Editing a minibinder against replication factor C subunit 5

The starting design is a 63-residue helical minibinder that rests its second and third helices, and the loop between them, against a mostly helical patch of replication factor C subunit 5. The target comes from lamiids, a group of flowering plants, and the sequence here may be just one domain. Every structure is computed, and every verdict on binding comes from a prediction of the interface, not a measurement.

Target sequence: MQSTHMASQQITEEAVYLCTGNPLPKDIEQISYWLLNEPFAISCKRISEIKTRKGLALVDIVREVTMFVFKIKMPADVRVQLINEMADVEYRLTFGCNDKLQLGSLISAFTRARSALVAAAK

Starting binder: MSRLERLFEKLFSGDYSEEFAEEFSAVREILSKFDEDDEDYEEAFEFFKEYFEELIEEYKERQ

Modelled complex:
Amino acid sequence: MQSTHMASQQITEEAVYLCTGNPLPKDIEQISYWLLNEPFAISCKRISEIKTRKGLALVDIVREVTMFVFKIKMPADVRVQLINEMADVEYRLTFGCNDKLQLGSLISAFTRARSALVAAAK
Amino acid sequence: MSRLERLFEKLFSGDYSEEFAEEFSAVREILSKFDEDDEDYEEAFEFFKEYFEELIEEYKERQ
């Protein structure tokens, strides 16, 4: 199947995202910021709030955060750890495992990685 | 007996050890990765305590 190159439309993209329930890129950046910078409780509260308010599926959030992690600067061993843990979370979500358990797992992975990320920023 | 094992036995009263073994194992794995004195550990523990409480409520509704 051939793909076609298309010019993107910023306003049209947002309308499509809202209609389908797909996460907006700006929401993924916000969620990723919380995961990388905020304590466990704050991340839980903020991500749960935006997920509910915007009707986001956790599995879609995980997929987009994974792509975001590939793009940002971090130590390679931390990135590999996060990518592996997020892949496990996505796998379990695809089989209908409990969203609350998997959200906790996702946030835990980033919370534990934070001290290595802080050390790398020095 | 670990703090998590104590919580699980209290909440599930032993009847549910087979029923929720996967959930317990998953939470134990997640929590085992924290340092003992990590402030985030306590917040994570409380989060998963709520998760177990929800599991119990769902189970009781089915029974």

At the center, the binder's Phe47, Phe48 and Tyr51 cover a surface that includes the target's Phe40, Lys100, Leu101 and Gly104. The binder's loop lays Phe34 against target Ser108 and Arg112. Salt bridges flank the center, joining binder Asp40 to target Arg114, and binder Glu50 and Glu54 to target Lys100. Each round edits the running best, beginning with this design.

What happens on changing glutamate 43 to methionine? Predicted affinity falls. The glutamate lies against target Phe40 and Ala41 and hydrogen bonds to the Ala41 backbone. Methionine is poorly suited to that bond, which may matter, but the variant has no reliable pose to inspect.

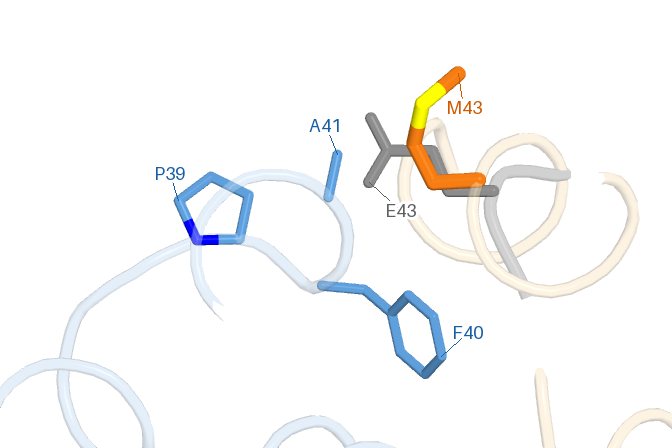
Glutamate 43 to methionine near target Phe40 and Ala41, with the old side chain gray, the new one orange and target residues blue. These views use one predicted model apiece and draw its polar contacts as dashes; the text goes by what most predictions agree on, which may be fewer bonds.

How about glutamate 43 to leucine with tyrosine 51 to phenylalanine? The calculation disfavors the pair. Both edits remove polar groups, one beside target Ala41 and the other where the ring meets target Asn98, Lys100 and Leu101. The binder's placement becomes uncertain, and neither edit can be singled out.

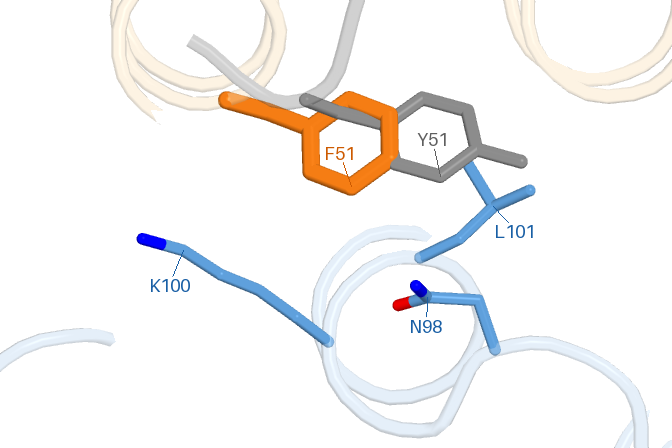
Tyrosine 51 to phenylalanine beside target Asn98, Lys100 and Leu101.

What comes of aspartate 40 to leucine and alanine 44 to tyrosine? Predicted affinity falls sharply. Leucine cannot reproduce the aspartate's salt bridge to target Arg114 or its hydrogen bond to the target's Phe40 backbone. Tyrosine may also crowd that phenylalanine, though no dependable pose confirms it.

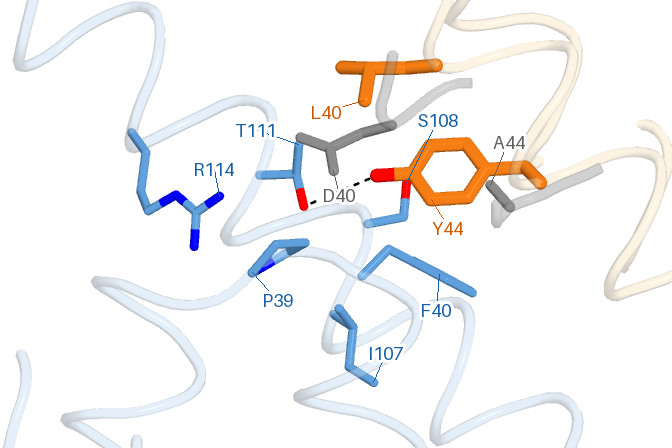
Aspartate 40 to leucine and alanine 44 to tyrosine, with target Phe40, Thr111 and Arg114.

Suppose a round combines alanine 44 to leucine, phenylalanine 48 to histidine and tyrosine 51 to isoleucine? It is strongly disfavored by the calculation. Both original rings touch target Leu101, so a more polar ring and a shorter, branched chain plausibly cover it less well. The new contacts are unresolved.

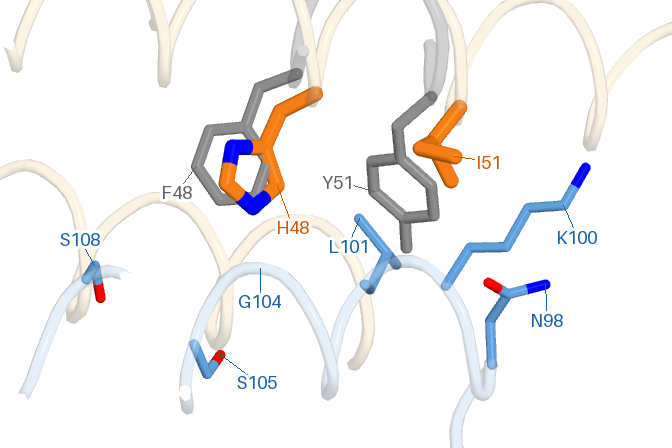
Tyrosine 51 to isoleucine and phenylalanine 48 to histidine around target Lys100, Leu101 and Gly104.

Where do phenylalanine 48 to leucine and glutamate 50 to aspartate lead? To a fall in predicted affinity. The ring originally meets target Leu101 and Gly104, and the acid pairs with target Lys100. Their smaller replacements may not reach as well, but the pose is too uncertain to tell.

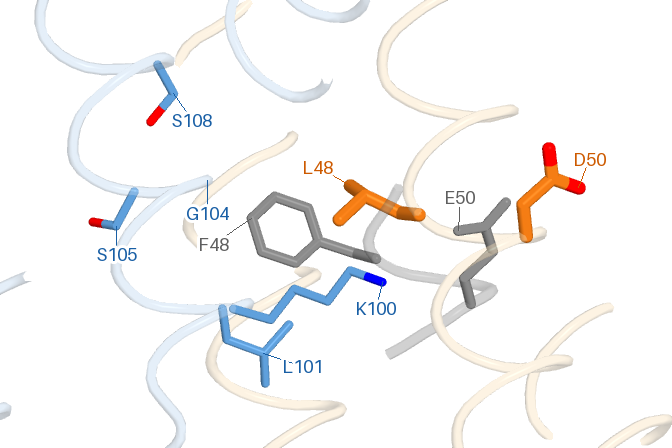
Phenylalanine 48 to leucine and glutamate 50 to aspartate near target Lys100, Leu101 and Gly104.

And glutamate 43 to asparagine, phenylalanine 48 to tryptophan and glutamate 50 to glycine? This set is disfavored by the calculation, so the starting design remains the running best. No clear docking emerges. Possible costs include a shorter reach to target Ala41, extra bulk at target Gly104, and a helix-loosening glycine that cannot pair with target Lys100.

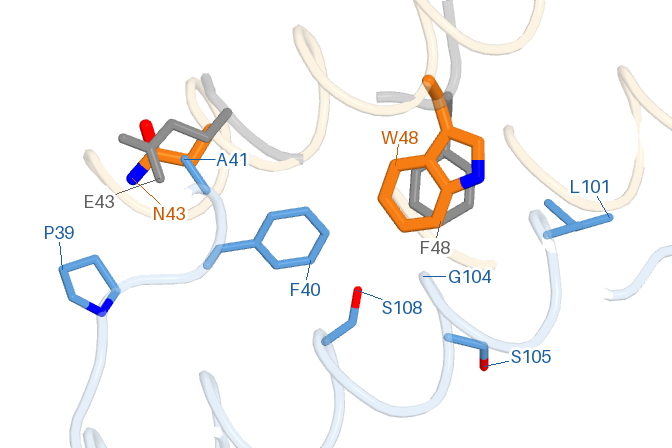
Phenylalanine 48 to tryptophan and glutamate 43 to asparagine, with target Phe40, Ala41, Leu101 and Gly104.

How do alanine 26 to glutamate and glutamate 43 to glutamine fare? Predicted affinity rises, and both edits enter the running best. Binder Glu26 keeps the alanine's contact with target Leu101 and adds a salt bridge to target Arg92. Binder Gln43 preserves the old packing and hydrogen bonds to the target backbone at Phe40 as well as Ala41. Either gain could be responsible.

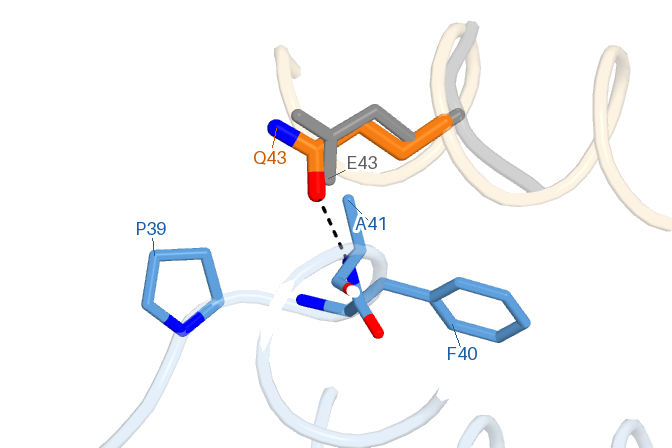
Glutamate 43 to glutamine beside target Pro39, Phe40 and Ala41.

What of lysine 33 to alanine with glutamate 54 to leucine? The calculation disfavors them. Alanine removes a positive charge close to target Arg112 while touching that residue and Ser108. Leucine still contacts target Lys100 but gives up the salt bridge, a loss that may outweigh any relief from repulsion.

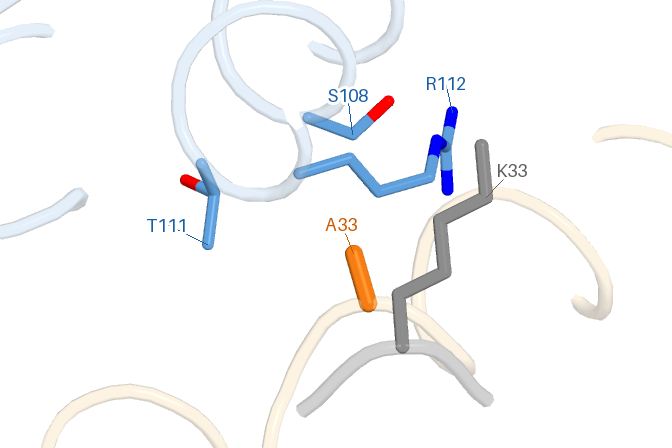
Lysine 33 to alanine near target Ser108 and Arg112, with the old binder laid onto the new pose.

Does aspartate 40 to glutamate make a difference? It is favored by the calculation and carried forward. The longer acid keeps the salt bridge to target Arg114, the hydrogen bond to the target's Phe40 backbone and the contact with target Thr111, and now also touches target Pro39. The extra carbon seems to add packing without sacrificing polar contacts.

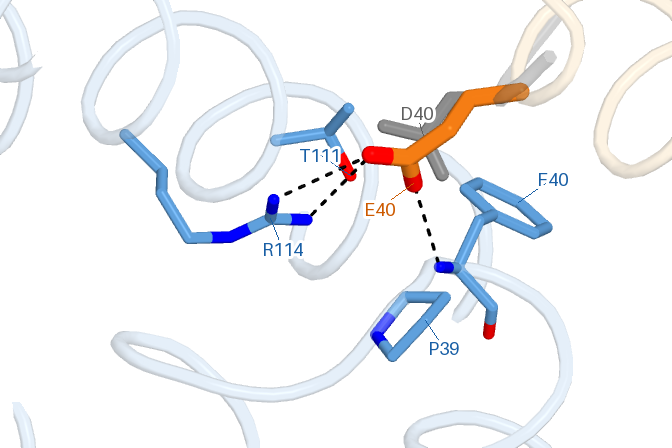
Aspartate 40 to glutamate among target Pro39, Phe40, Thr111 and Arg114.

What follows from alanine 44 to isoleucine and phenylalanine 47 to tyrosine? Predicted affinity rises, and the running best takes both. Isoleucine offers target Phe40 a larger nonpolar neighbor. Tyrosine retains the ring's contacts with target Phe40, Cys44, Lys100 and Gly104, and adds hydrogen bonds to the backbone of the latter two, as its hydroxyl allows. Binder Phe34 also regains a contact with target Arg112. The round does not separate these contributions.

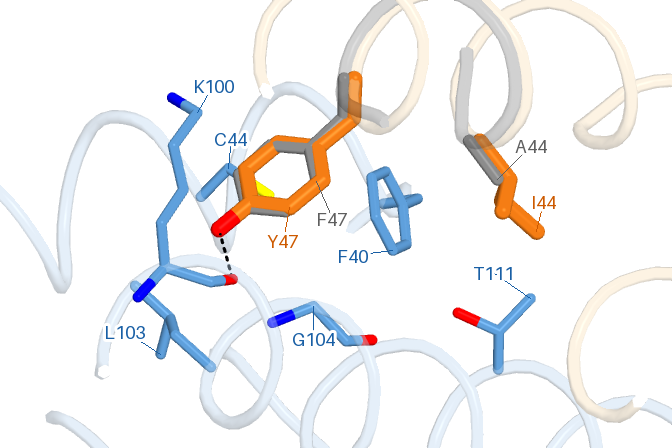
Phenylalanine 47 to tyrosine and alanine 44 to isoleucine, with target Phe40, Cys44, Lys100 and Gly104.

How does the design take phenylalanine 34 to serine, phenylalanine 48 to glycine and glutamate 50 to tyrosine? Predicted affinity falls steeply. The glutamate by now only grazes target Lys100, so the likelier cost is stripping one ring from target Ser108, Thr111 and Arg112 and another from target Leu101 and Gly104. The binder cannot be placed reliably.

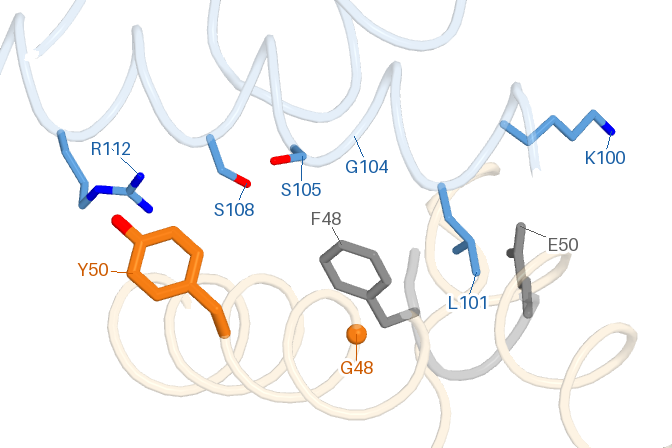
Phenylalanine 48 to glycine and glutamate 50 to tyrosine near target Lys100, Leu101 and Gly104.

What if the edits are glutamate 40 to leucine, glutamine 43 to tryptophan and phenylalanine 48 to alanine? The calculation heavily disfavors them. They remove the side chains that bond to target Arg114 and the backbone of target Phe40 and Ala41, along with a ring on target Leu101. Together, those losses may explain why no trustworthy pose appears.

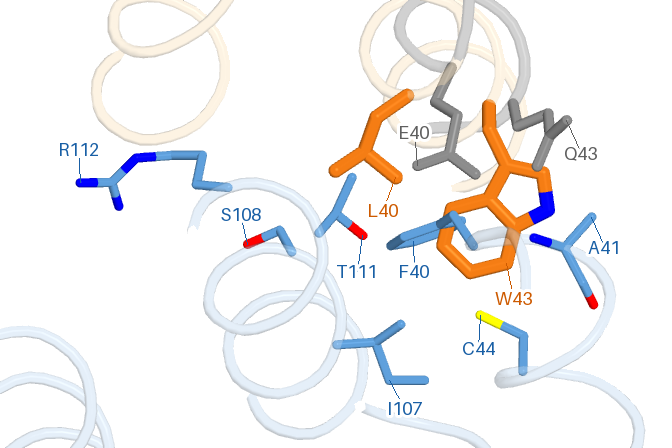
Glutamine 43 to tryptophan and glutamate 40 to leucine near target Phe40, Ala41 and Thr111, with the variant laid onto the earlier pose.

What about glutamate 26 to arginine, glutamine 43 to methionine and glutamate 50 to arginine? Predicted affinity is about level, and the running best stands. Binder Arg26 trades bonds with target Arg92 and Gln102 for a salt bridge to target Asp88 and a hydrogen bond to target Ser105, while sitting near Arg92's like charge. Binder Met43 keeps only packing against target Ala41, and binder Arg50 finds no lasting partner. Gains and losses may cancel.

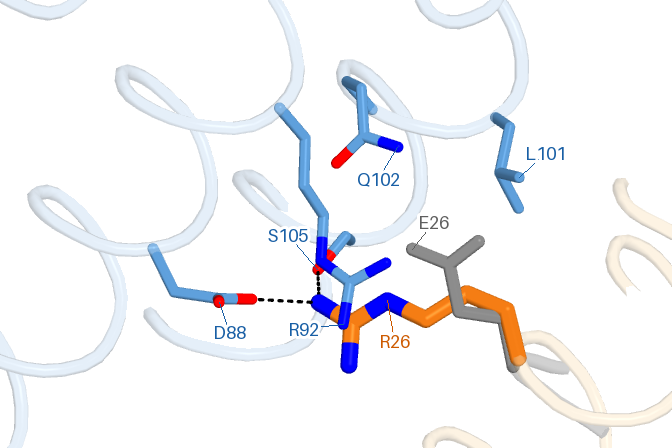
Glutamate 26 to arginine among target Asp88, Arg92, Gln102 and Ser105.

How do phenylalanine 34 to histidine, phenylalanine 48 to asparagine and glutamate 54 to tryptophan compare? They bring a large fall in predicted affinity. More polar groups replace the phenyl rings facing target Thr111 and Leu101, and a salt bridge to target Lys100 is no longer possible. With the pose unresolved, any of these could contribute.

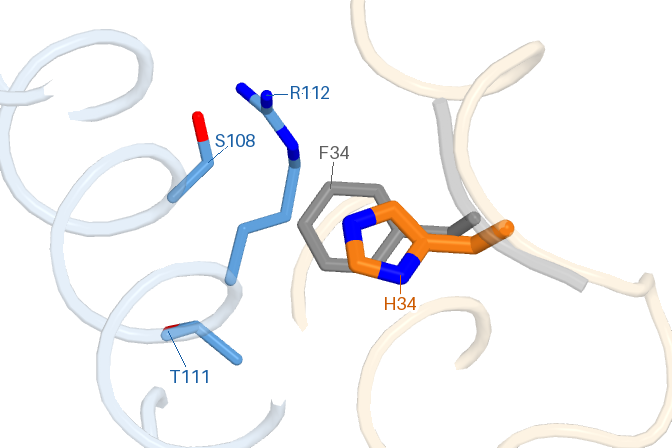
Phenylalanine 34 to histidine near target Ser108, Thr111 and Arg112, with the variant laid onto the earlier pose.

And valine 27 to leucine with phenylalanine 34 to isoleucine? The pair is strongly disfavored by the calculation. Binder Ile34 touches target Arg112 but misses Ser108 and Thr111, while binder Leu27 loses the valine's faint contact with target Leu101. Elsewhere, binder Gln43 and Glu54 stop packing against target Phe40 and Lys100, respectively, although binder Asp38 gains a hydrogen bond to target Ser115. The loop's ring may help seat the whole binder.

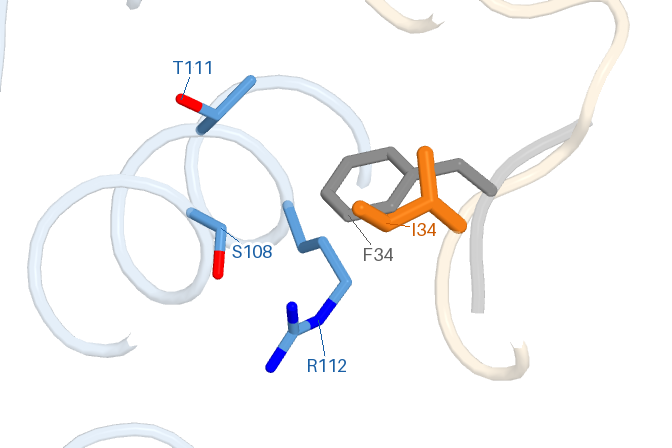
Phenylalanine 34 to isoleucine beside target Ser108, Thr111 and Arg112.

What is the effect of phenylalanine 8 to isoleucine, glutamate 23 to proline and glutamate 57 to alanine? Predicted affinity rises, and all three are kept. None of the old residues touches the target steadily, and among the new ones only Pro23 brushes target Leu101. The contacts do not explain this gain.

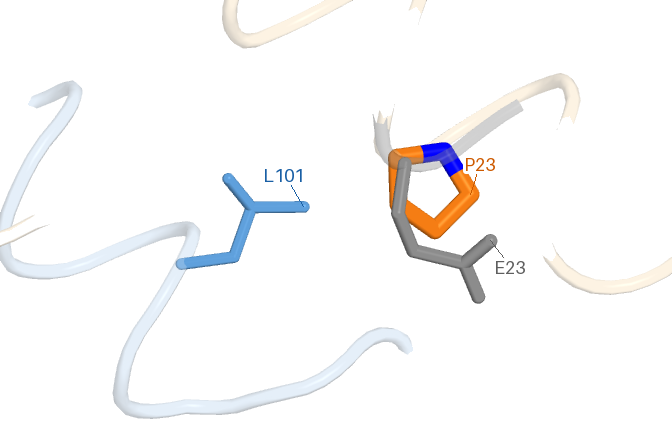
Glutamate 23 to proline near target Leu101.

That design is the best overall, with predicted affinity far above the start and a confidently modelled interface. It carries Ile8, Pro23, Glu26, Glu40, Gln43, Ile44, Tyr47 and Ala57.

Final binder: MSRLERLIEKLFSGDYSEEFAEPFSEVREILSKFDEDDEEYEQIFEYFKEYFEELIAEYKERQ

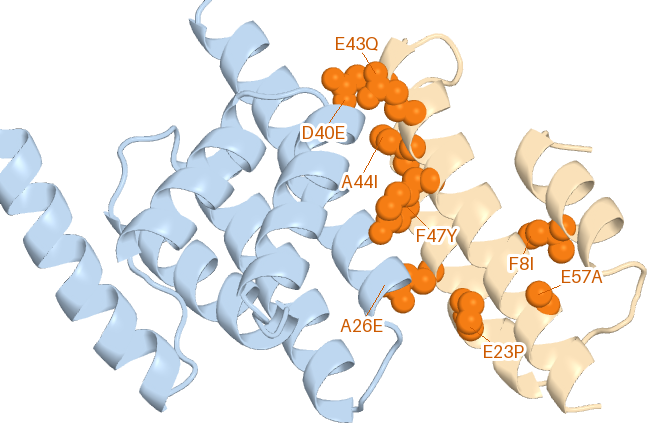
The whole final complex, with the target pale blue, the binder pale orange and side chains that differ from the start as orange spheres.

For this target, the predictions favor an aromatic core on the binder: Phe34 against target Ser108, Thr111 and Arg112, Phe48 and Tyr51 around target Leu101, and Tyr47 bonding to the target backbone. Every round replacing binder Phe34, Phe48 or Tyr51 is disfavored, though each includes other edits. At binder position 44, isoleucine is favored alongside Tyr47, while leucine and tyrosine appear only in disfavored sets, so bulk alone is no guide.

Around that core, the predictions favor polar binder residues with matching partners: Glu40 reaching target Arg114, the only gain traced to a single edit, Gln43 at the target's Ala41 backbone, and Glu54 near target Lys100. Binder Glu26 suits target Arg92, although a set with arginine there does about as well. The moves to avoid are shrinking the core rings and exchanging the acids at binder positions 40 and 54 for nonpolar side chains.